# Designing a minibinder against MraZ

The target was MraZ, a transcriptional regulator from Anaerolineae, and the sequence used may cover only one domain. The binder was a helical protein of 91 residues.

Target sequence: MTKTMFYGQYTSQIDTNRSITLPGYFLNELAGNIYMIQGFDRNLIIMSENSFTKLYQRVIGLNMADPLVRLLARLLLGNTVLTQLKEADKMQLSERLSDYAELSEENQAVLVGQGDHVEIWSQPNWEKQNLDLQDSVTNANRFASLDLSF

Starting binder: SEDEAKLRVVLAFVQNSLLTKDAEEMASSIDEVEEVANHKNFPEEFLKIIEKALDLMREVRDDLERRREIIEKHRKSGTGDPYEFILELIS

Modelled complex:
């Protein structure tokens, strides 16, 4: 058995139902429950159930007496939407998360594999972020770079 | 730095909260940001940024409260002047 991970950068058009089409490679890793999480850079993060369970365990292991930890937990757990693929390869974005990430029919979505998760960006936001972070190492560790040394 | 990472979390929370259409939800979010600011030892320059974010949140809360009051006035009356209603909403 090989463990597969998300790699690469893909684009998808956002349709009138706020749905995007996932590339075929990603579909095998997202066949079940998909967890859509608010990112920290006007982006979204999607995870498989296994990856989200690991994130969940890390967050609940933090010191919840710390008000900053509670605020972080609200962002990472409280805003998360559980969803599934429709029509074999389409994922509908929630309205609130689409607004946060500025995802609309006017722009393509950019999907970026980051190992155990996928980032979703609007094309303009990805271009802006990519200009600031052209060095490739930070792209591979974006979610981990938000590590919580509280 | 560690302080920068903590500030980033606070500002991401503020950005998300600014999408609310509920004044009471915004008020709760303001209380939570205030608690963090009082509990953590942020550098003075970061506290100034958080205070500016709080001022914006308070302006949004007040606007949401005003809009709700205008809408409830029209809903209860059933016959408010539509021109005045529109002018109040855009002012």
């Amino acid at each position: 058995m090989t463990k597969t991970m998300f790699y690469g950068q893909y684009t998808s058009q956002i349709d009138t139902n706020r749905s995007i089409t996932l590339p075929g490679y990603f579909l095998n890793e997202l066949a079940g429950n998909i967890y859509m999480i608010q990112g920290f850079d006007r982006n979204l993060i999607i995870m498989s159930e296994n990856s989200f369970t690991k994130l969940y365990q890390r967050v609940i292991g933090l010191n919840m007496a710390d008000p900053l930890v509670r605020l972080l937990a609200r962002l990472l757990l409280g805003n998360t939407v559980l969803t599934q693929l429709k029509e074999a390869d389409k994922m509908q974005l929630s309205e609130r998360l689409s607004d946060y990430a500025e995802l609309s029919e006017e722009n393509q979505a950019v999907l970026v594999g980051q190992g155990d998760h996928v980032e979703i960006w609007s094309q303009p936001n990805w271009e802006k972020q990519n200009l600031d972070l052209q060095d490739s190492v930070t792209n591979a560790n974006r979610f981990a770079s938000l590590d919580l040394s509280f | 730095s560690e302080d920068e990472a903590k500030l980033r979390v606070v500002l991401a929370f503020v950005q998300n909260s600014l999408l609310t259409k509920d004044a009471e939800e915004m008020a709760s979010s303001i209380d939570e940001v205030e608690e963090v600011a009082n509990h953590k030892n942020f550098p003075e320059e970061f506290l100034k940024i958080i205070e500016k974010a709080l001022d914006l949140m308070r302006e949004v809360r007040d606007d949401l409260e005003r809009r709700r009051e205008i809408i409830e006035k029209h809903r209860k009356s059933g016959t408010g002047d539509p021109y005045e209603f529109i002018l109040e909403l855009i002012s």

The site centered on a helical stretch of the target carrying the hydrophobic P67, L68, L71, L72 and L75, bordered by D66, R70, R74 and N79. Nearby lay a loop with F40, D41 and R42, and another helix with Y100. The starting binder met this surface with its first two helices.

All structures and binding effects here were computed, not measured, and could be mistaken. Each variant was built on the best design so far, called the reference, and every replacement was in the binder.

1. With E2D/K40T, predicted affinity for the target rose above that of the starting design. Binder K40, in a loop, had formed a salt bridge with target D66 and rested against L68, whereas threonine only grazed L68. Position 2 made no lasting contact either way. The contacts did not explain the gain, but the salt bridge appeared dispensable. This variant became the reference.

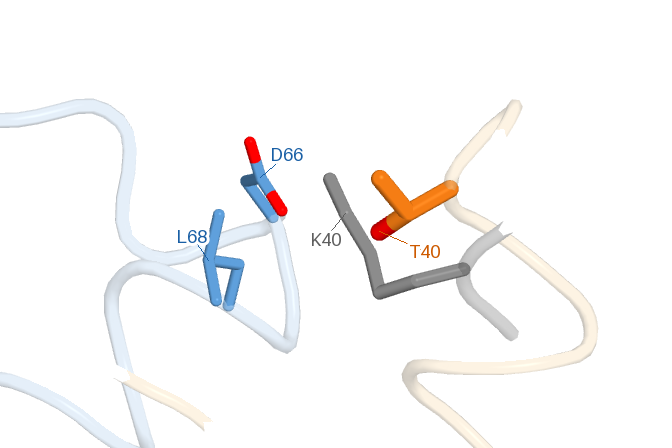
K40T near target D66 and L68, with the old side chain in gray, the new one in orange and target residues in blue. In every panel, a dashed line is a polar contact in that particular model; the discussion ignores those that don't recur across predictions.

2. Applied to the reference, N16D/H74W/D81S favored binding in the model. On helix 1, D16 turned a glancing contact into a hydrogen bond with target N79. On helix 4, W74 kept histidine's contact with target R42, now with a backbone hydrogen bond, and its larger ring reached Y100. Loop residue S81 settled against target D41, plausibly a better neighbor for serine than for another acid. No single replacement could be credited, and all three were kept.

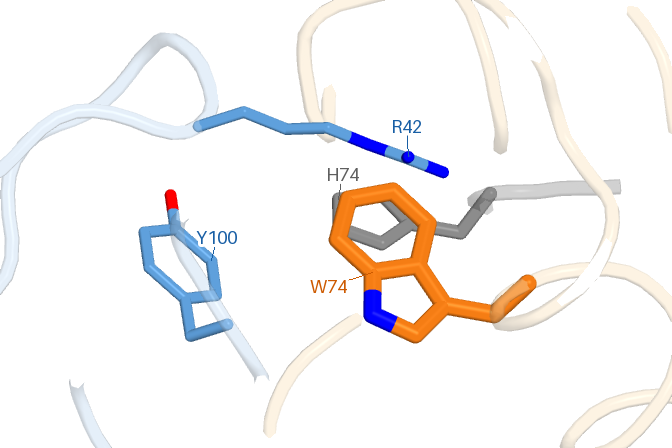
H74W beside target R42 and Y100.

3. Following D16N/W74L, the binder was predicted to bind about as strongly as before. N16 hydrogen bonded to target Q38 instead of N79. L74 only brushed target R42 and E102, and the hydrogen bond from binder S77 to R42 disappeared. Neither the aspartate nor the tryptophan seemed essential, though their effects could have offset each other. The reference stayed.

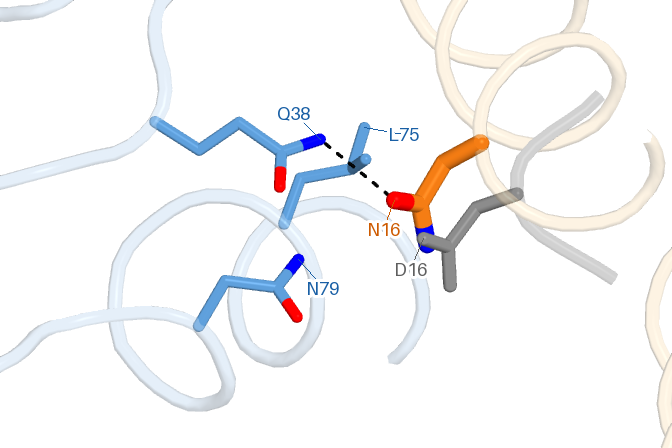
D16N among target Q38, L75 and N79.

4. Predicted affinity fell sharply with D2F/K6H/F13L, which was discarded. No reliable complex emerged, so only the old contacts offered clues. On helix 1, K6 had lain against target L68, and F13 had covered L71 and L75, while D2 was peripheral. Shorter side chains may have left these leucines poorly covered.

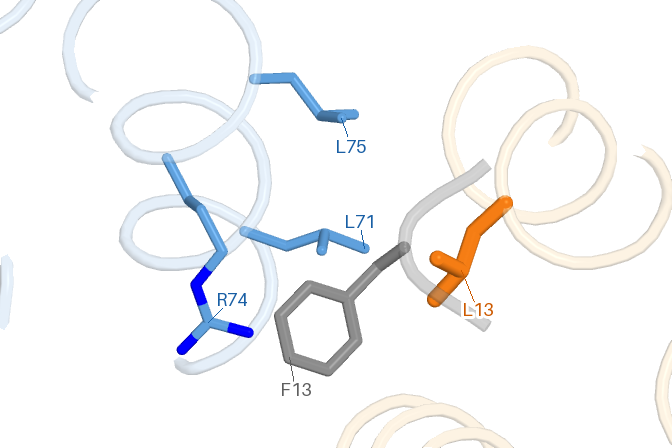
F13L facing target L71, R74 and L75.

5. W74E/T79Q was roughly binding-neutral in the prediction and was not adopted. Both positions let go of the target, giving up R42 and Y100 for W74 and K128 for T79. The binder repositioned, bringing V9 against target L71 and D16 into a salt bridge with R96. These gains may have compensated, and again the tryptophan looked replaceable.

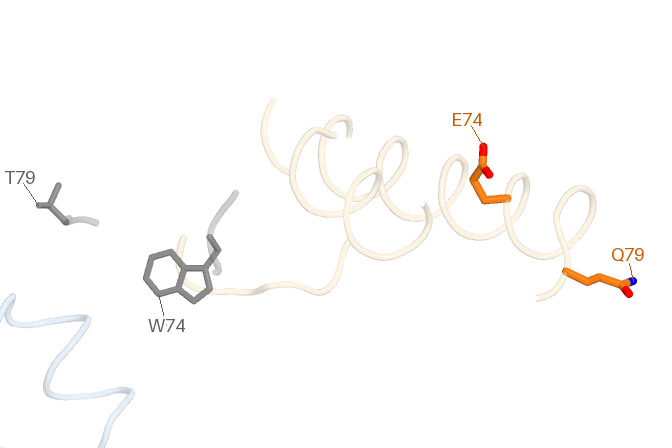
T79Q and W74E, with the old binder laid onto the new pose and no target residue near enough to draw.

6. After R8L/E35R/G78L, the binder was expected to bind more weakly, and the reference stood. L8 replaced a potentially repulsive pairing with target R142 by nonpolar contact. On helix 2, however, R35 turned a salt bridge with target R70 into a meeting of positive charges, a plausible cost. L78 found no partner, and as the binder moved, W74 left target R42 and Y100.

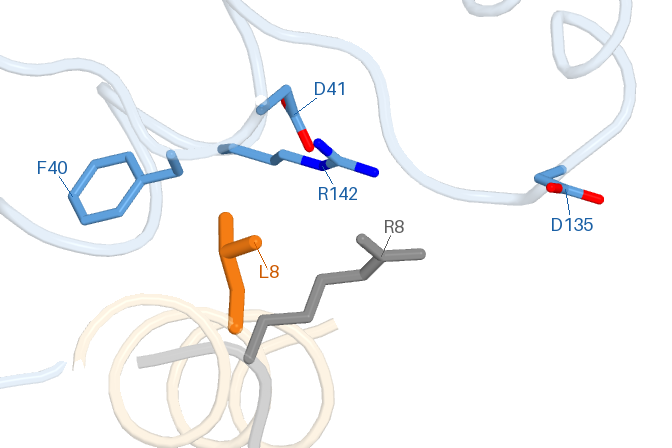
R8L near target F40, D41, D135 and R142.

7. Computed affinity dropped steeply with K6L/F13A/S81W, and the variant was set aside. The model could not place the binder with confidence. Alanine removed the ring that had covered target L71 and L75, a likely loss of hydrophobic burial. Altering K6 beside target L68, or forcing tryptophan next to D41, could also have contributed.

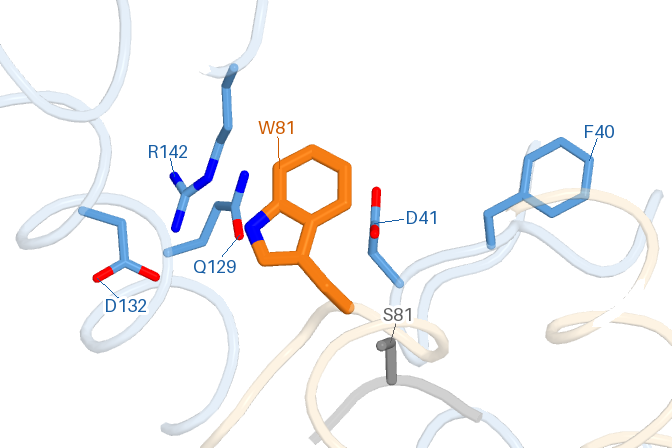
S81W near target F40, D41, Q129, D132 and R142.

8. F13I/E32Q disfavored predicted binding and was not kept. I13 still touched target L71 and L75, but the binder shifted and V9 lost L68. On helix 2, Q32 made a hydrogen bond to target R74 where glutamate had made a salt bridge. Both replacements preserved their partners, yet the different shape, the missing charge or both apparently suited them less well.

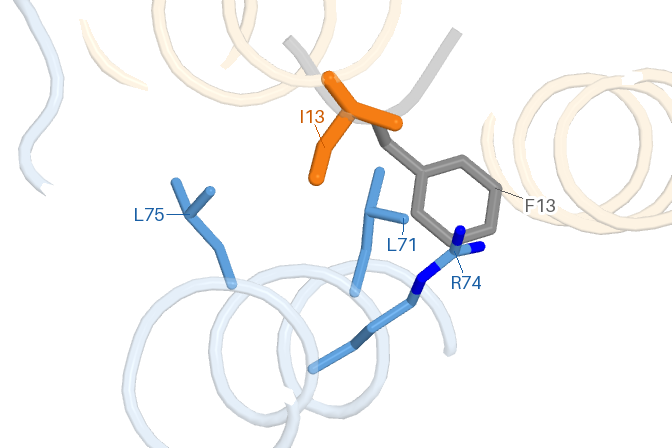
F13I facing target L71, R74 and L75.

9. Following V9H/V36Y, the binder was predicted to bind far more weakly, leaving the reference unchanged. No dependable binding arrangement was found. V9 had nestled against target L68 and L72, and V36, on helix 2, against P67, L68 and L71. Larger, more polar rings probably fitted badly in these close hydrophobic spaces.

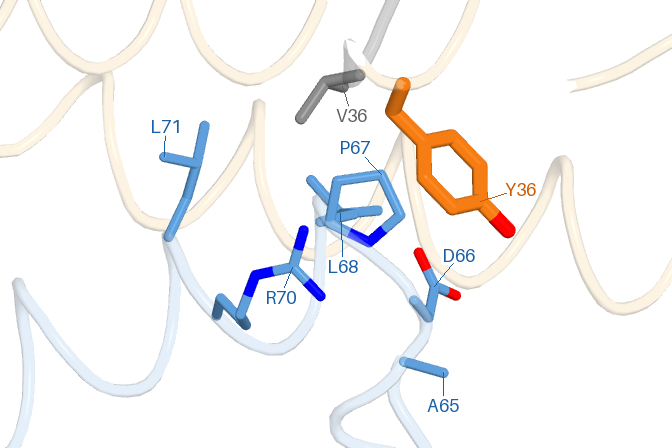
V36Y laid onto the earlier pose, with target A65, D66, P67, L68, R70 and L71.

10. Modelled affinity decreased greatly with V10L/F13L, which was dropped. The binder's placement became uncertain even though both replacements were conservative. V10 had only skimmed target L68 and L71, so leucine may have crowded that spot. At position 13, leucine may have been unable to reproduce the broad face that phenylalanine presented to target L71 and L75.

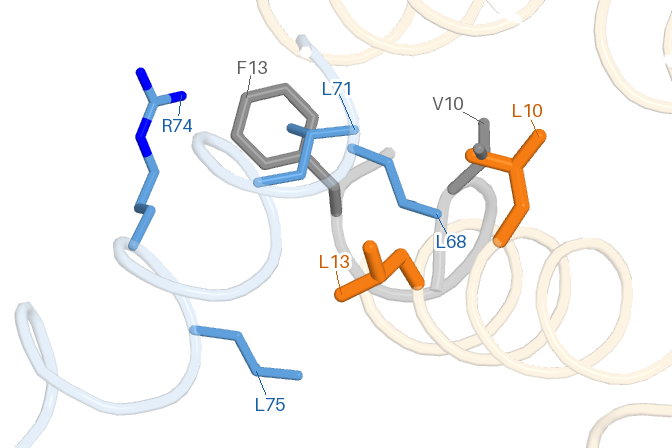
F13L and V10L near target L68, L71, R74 and L75.

11. Applied to the reference, D2E/E35R/S81L was predicted to disfavor binding and went no further. R35 again faced the positive target R70, while E2 and L81 held no lasting contacts. The binder moved, gaining a salt bridge from D16 to target R96 but losing the contacts of W74 and S77 with R42. The resemblance to variant 6 pointed toward the shared charge reversal.

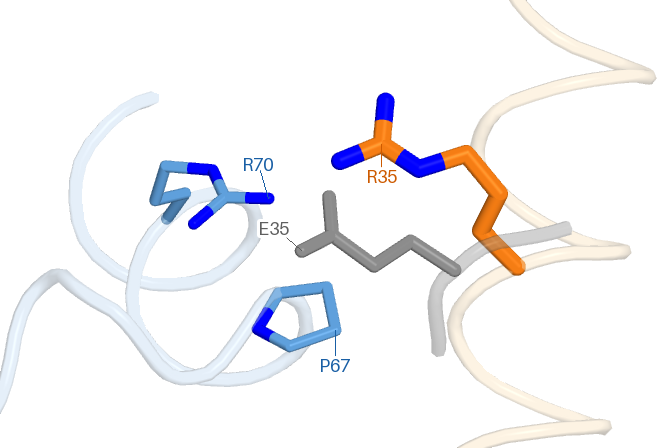
E35R beside target P67 and R70.

12. With A12T/K21W, the binder was predicted to bind much more strongly. On helix 1, T12 touched both target F40 and L75, where alanine had reached only F40, suggesting that a slightly larger side chain filled spare room. Loop position 21 stayed off the target, although an indirect effect was possible. Elsewhere, binder V9 gained target L71, G80 made a backbone hydrogen bond with N125, and E84 formed a salt bridge with K128. This became the reference.

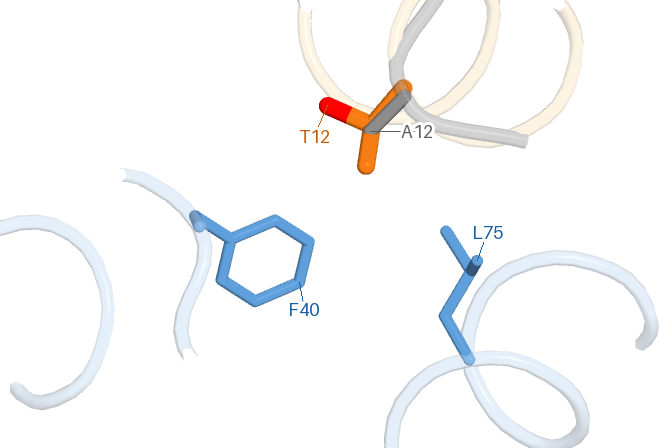
A12T next to target F40 and L75.

13. Predicted affinity was far lower with D2E/V36S, so the reference remained. The model produced no convincing complex. Position 2 was marginal and had carried glutamate in the starting design, which made V36S the likelier cause. A small polar serine would cover target P67, L68 and L71 poorly.

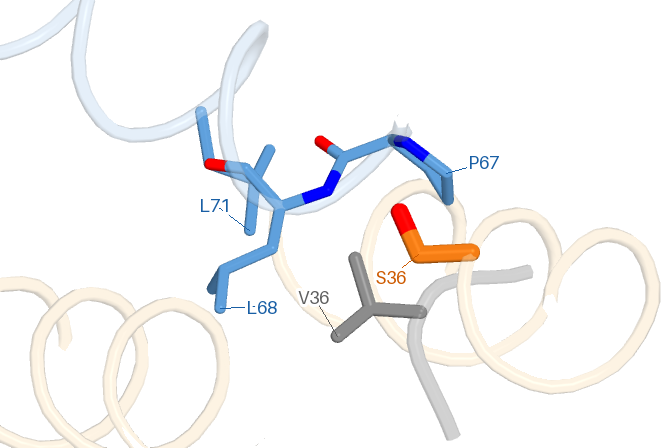
V36S laid onto the earlier pose, with target P67, L68 and L71.

14. A5S/R8H/E35M strongly disfavored binding in the model and was passed over. S5 remained at the fringe, and H8 gained a hydrogen bond to target R142. M35 still touched target P67 but could not form the salt bridge with R70, and binder V9 and E32 both lost L71. New hydrogen bonds at the edges apparently did not make up for a looser center.

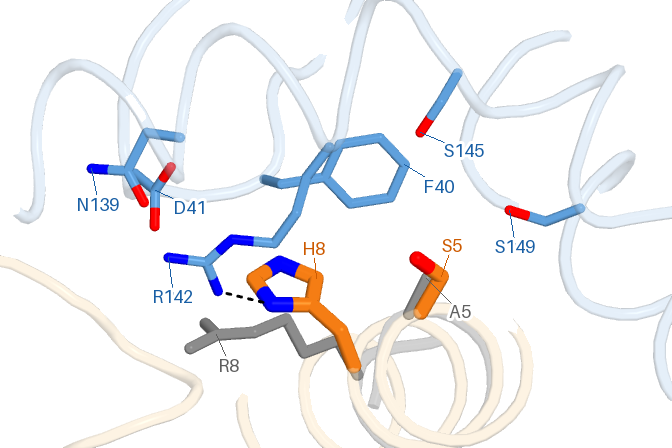
R8H and A5S near target F40, D41, N139, R142, S145 and S149.

15. Following V36W/G78D, binding was expected to be much weaker, and neither replacement was kept. No trustworthy placement was obtained. Tryptophan was probably too bulky for valine's niche among target P67, L68 and L71. Aspartate may also have strained the loop or repelled target E102, which G78 had lightly touched.

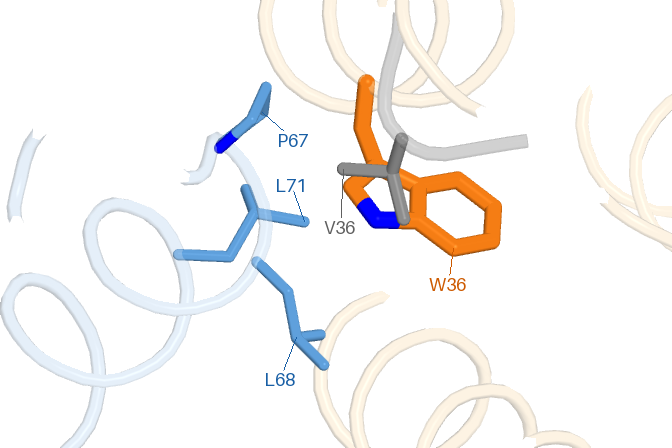
V36W against target P67, L68 and L71.

16. Computed affinity increased with L19R/T79G/G80K. The binder loop traded backbone hydrogen bonds: position 79 switched from target R42 to E102, and position 80 from N125 to R42. Moving the flexible glycine may have let the loop sit more comfortably. On helix 1, R19 came near the similarly charged target R96, which offered no explanation for the gain. All three entered the reference.

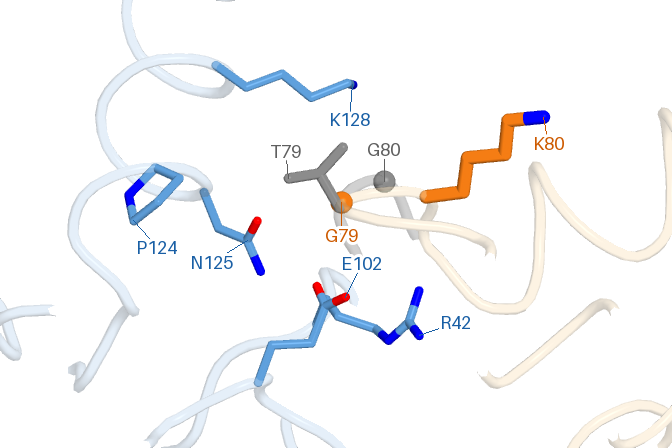
T79G and G80K near target R42, E102, P124, N125 and K128.

17. H39L/T40V/P82I was strongly unfavorable for predicted binding and was left behind. L39 still met target P67, and V40 made only slight contacts. On helix 5, I82 gave up proline's contact with target Y100, while binder V9 lost L71 and D16 lost L75 and N79. Removing the rigid proline may have disturbed the fit well beyond that position, though its effect was not isolated.

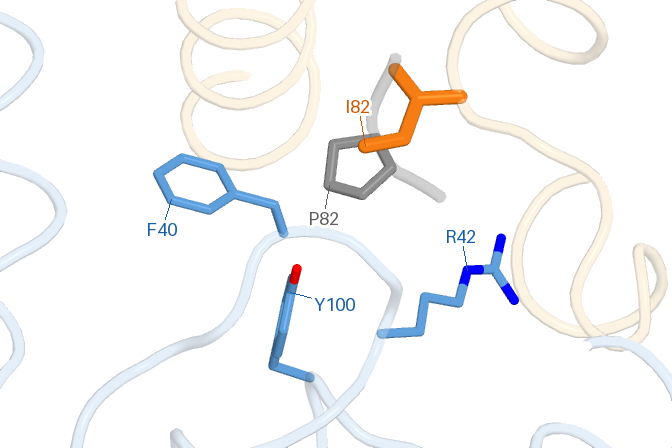
P82I near target F40, R42 and Y100.

18. After F13H/E32K, the binder was predicted to bind far more weakly, and the reference held. The modelled complex was too uncertain to interpret. Histidine put a smaller, polar ring where F13 had contacted target L71, R74 and L75. Lysine put a positive charge where E32 had paired with R74. Either could have been damaging.

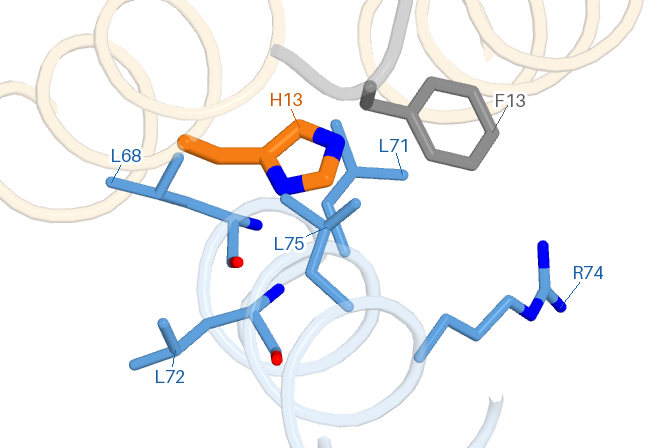
F13H laid onto the earlier pose, with target L68, L71, L72, R74 and L75.

Variant 16 was the best overall, with a confidently modelled interface and much stronger predicted binding than the start. It combined E2D/K40T, N16D/H74W/D81S, A12T/K21W and L19R/T79G/G80K.

Final binder: SDDEAKLRVVLTFVQDSLRTWDAEEMASSIDEVEEVANHTNFPEEFLKIIEKALDLMREVRDDLERRREIIEKWRKSGGKSPYEFILELIS

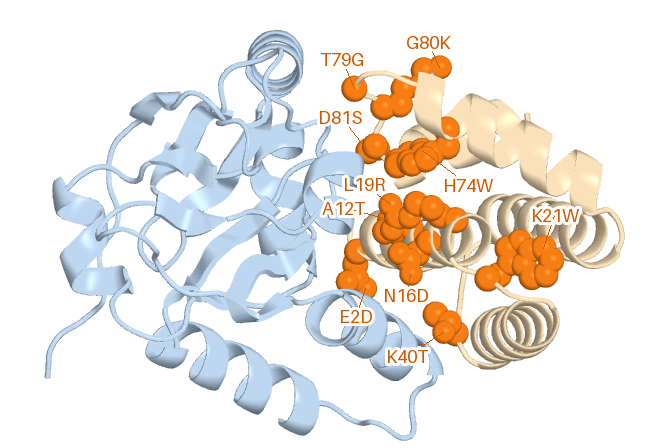
The final complex, with the target in pale blue, the binder in pale orange and side chains that differ from the start as orange spheres.

For this target, the predictions favored close hydrophobic coverage of P67, L68, L71, L72 and L75. The binder supplied it with compact valines at 9 and 36, phenylalanine at 13, and threonine at 12 reaching target F40, with K6 and H39 at the rim. Acidic side chains at binder positions 32 and 35 suited target R74 and R70. Farther out, the favored design used D16 against target N79, P82 against Y100, E84 against K128, and loop backbone bonds to R42 and E102, while positions 16 and 74 tolerated alternatives.

Replacements always came in groups, so these preferences remain inferences. The predictions argued against giving up the phenylalanine at 13, placing bulky or polar residues at 9 or 36, neutralizing or reversing the charges at 32 and 35, and trading central packing for extra hydrogen bonds at the edge.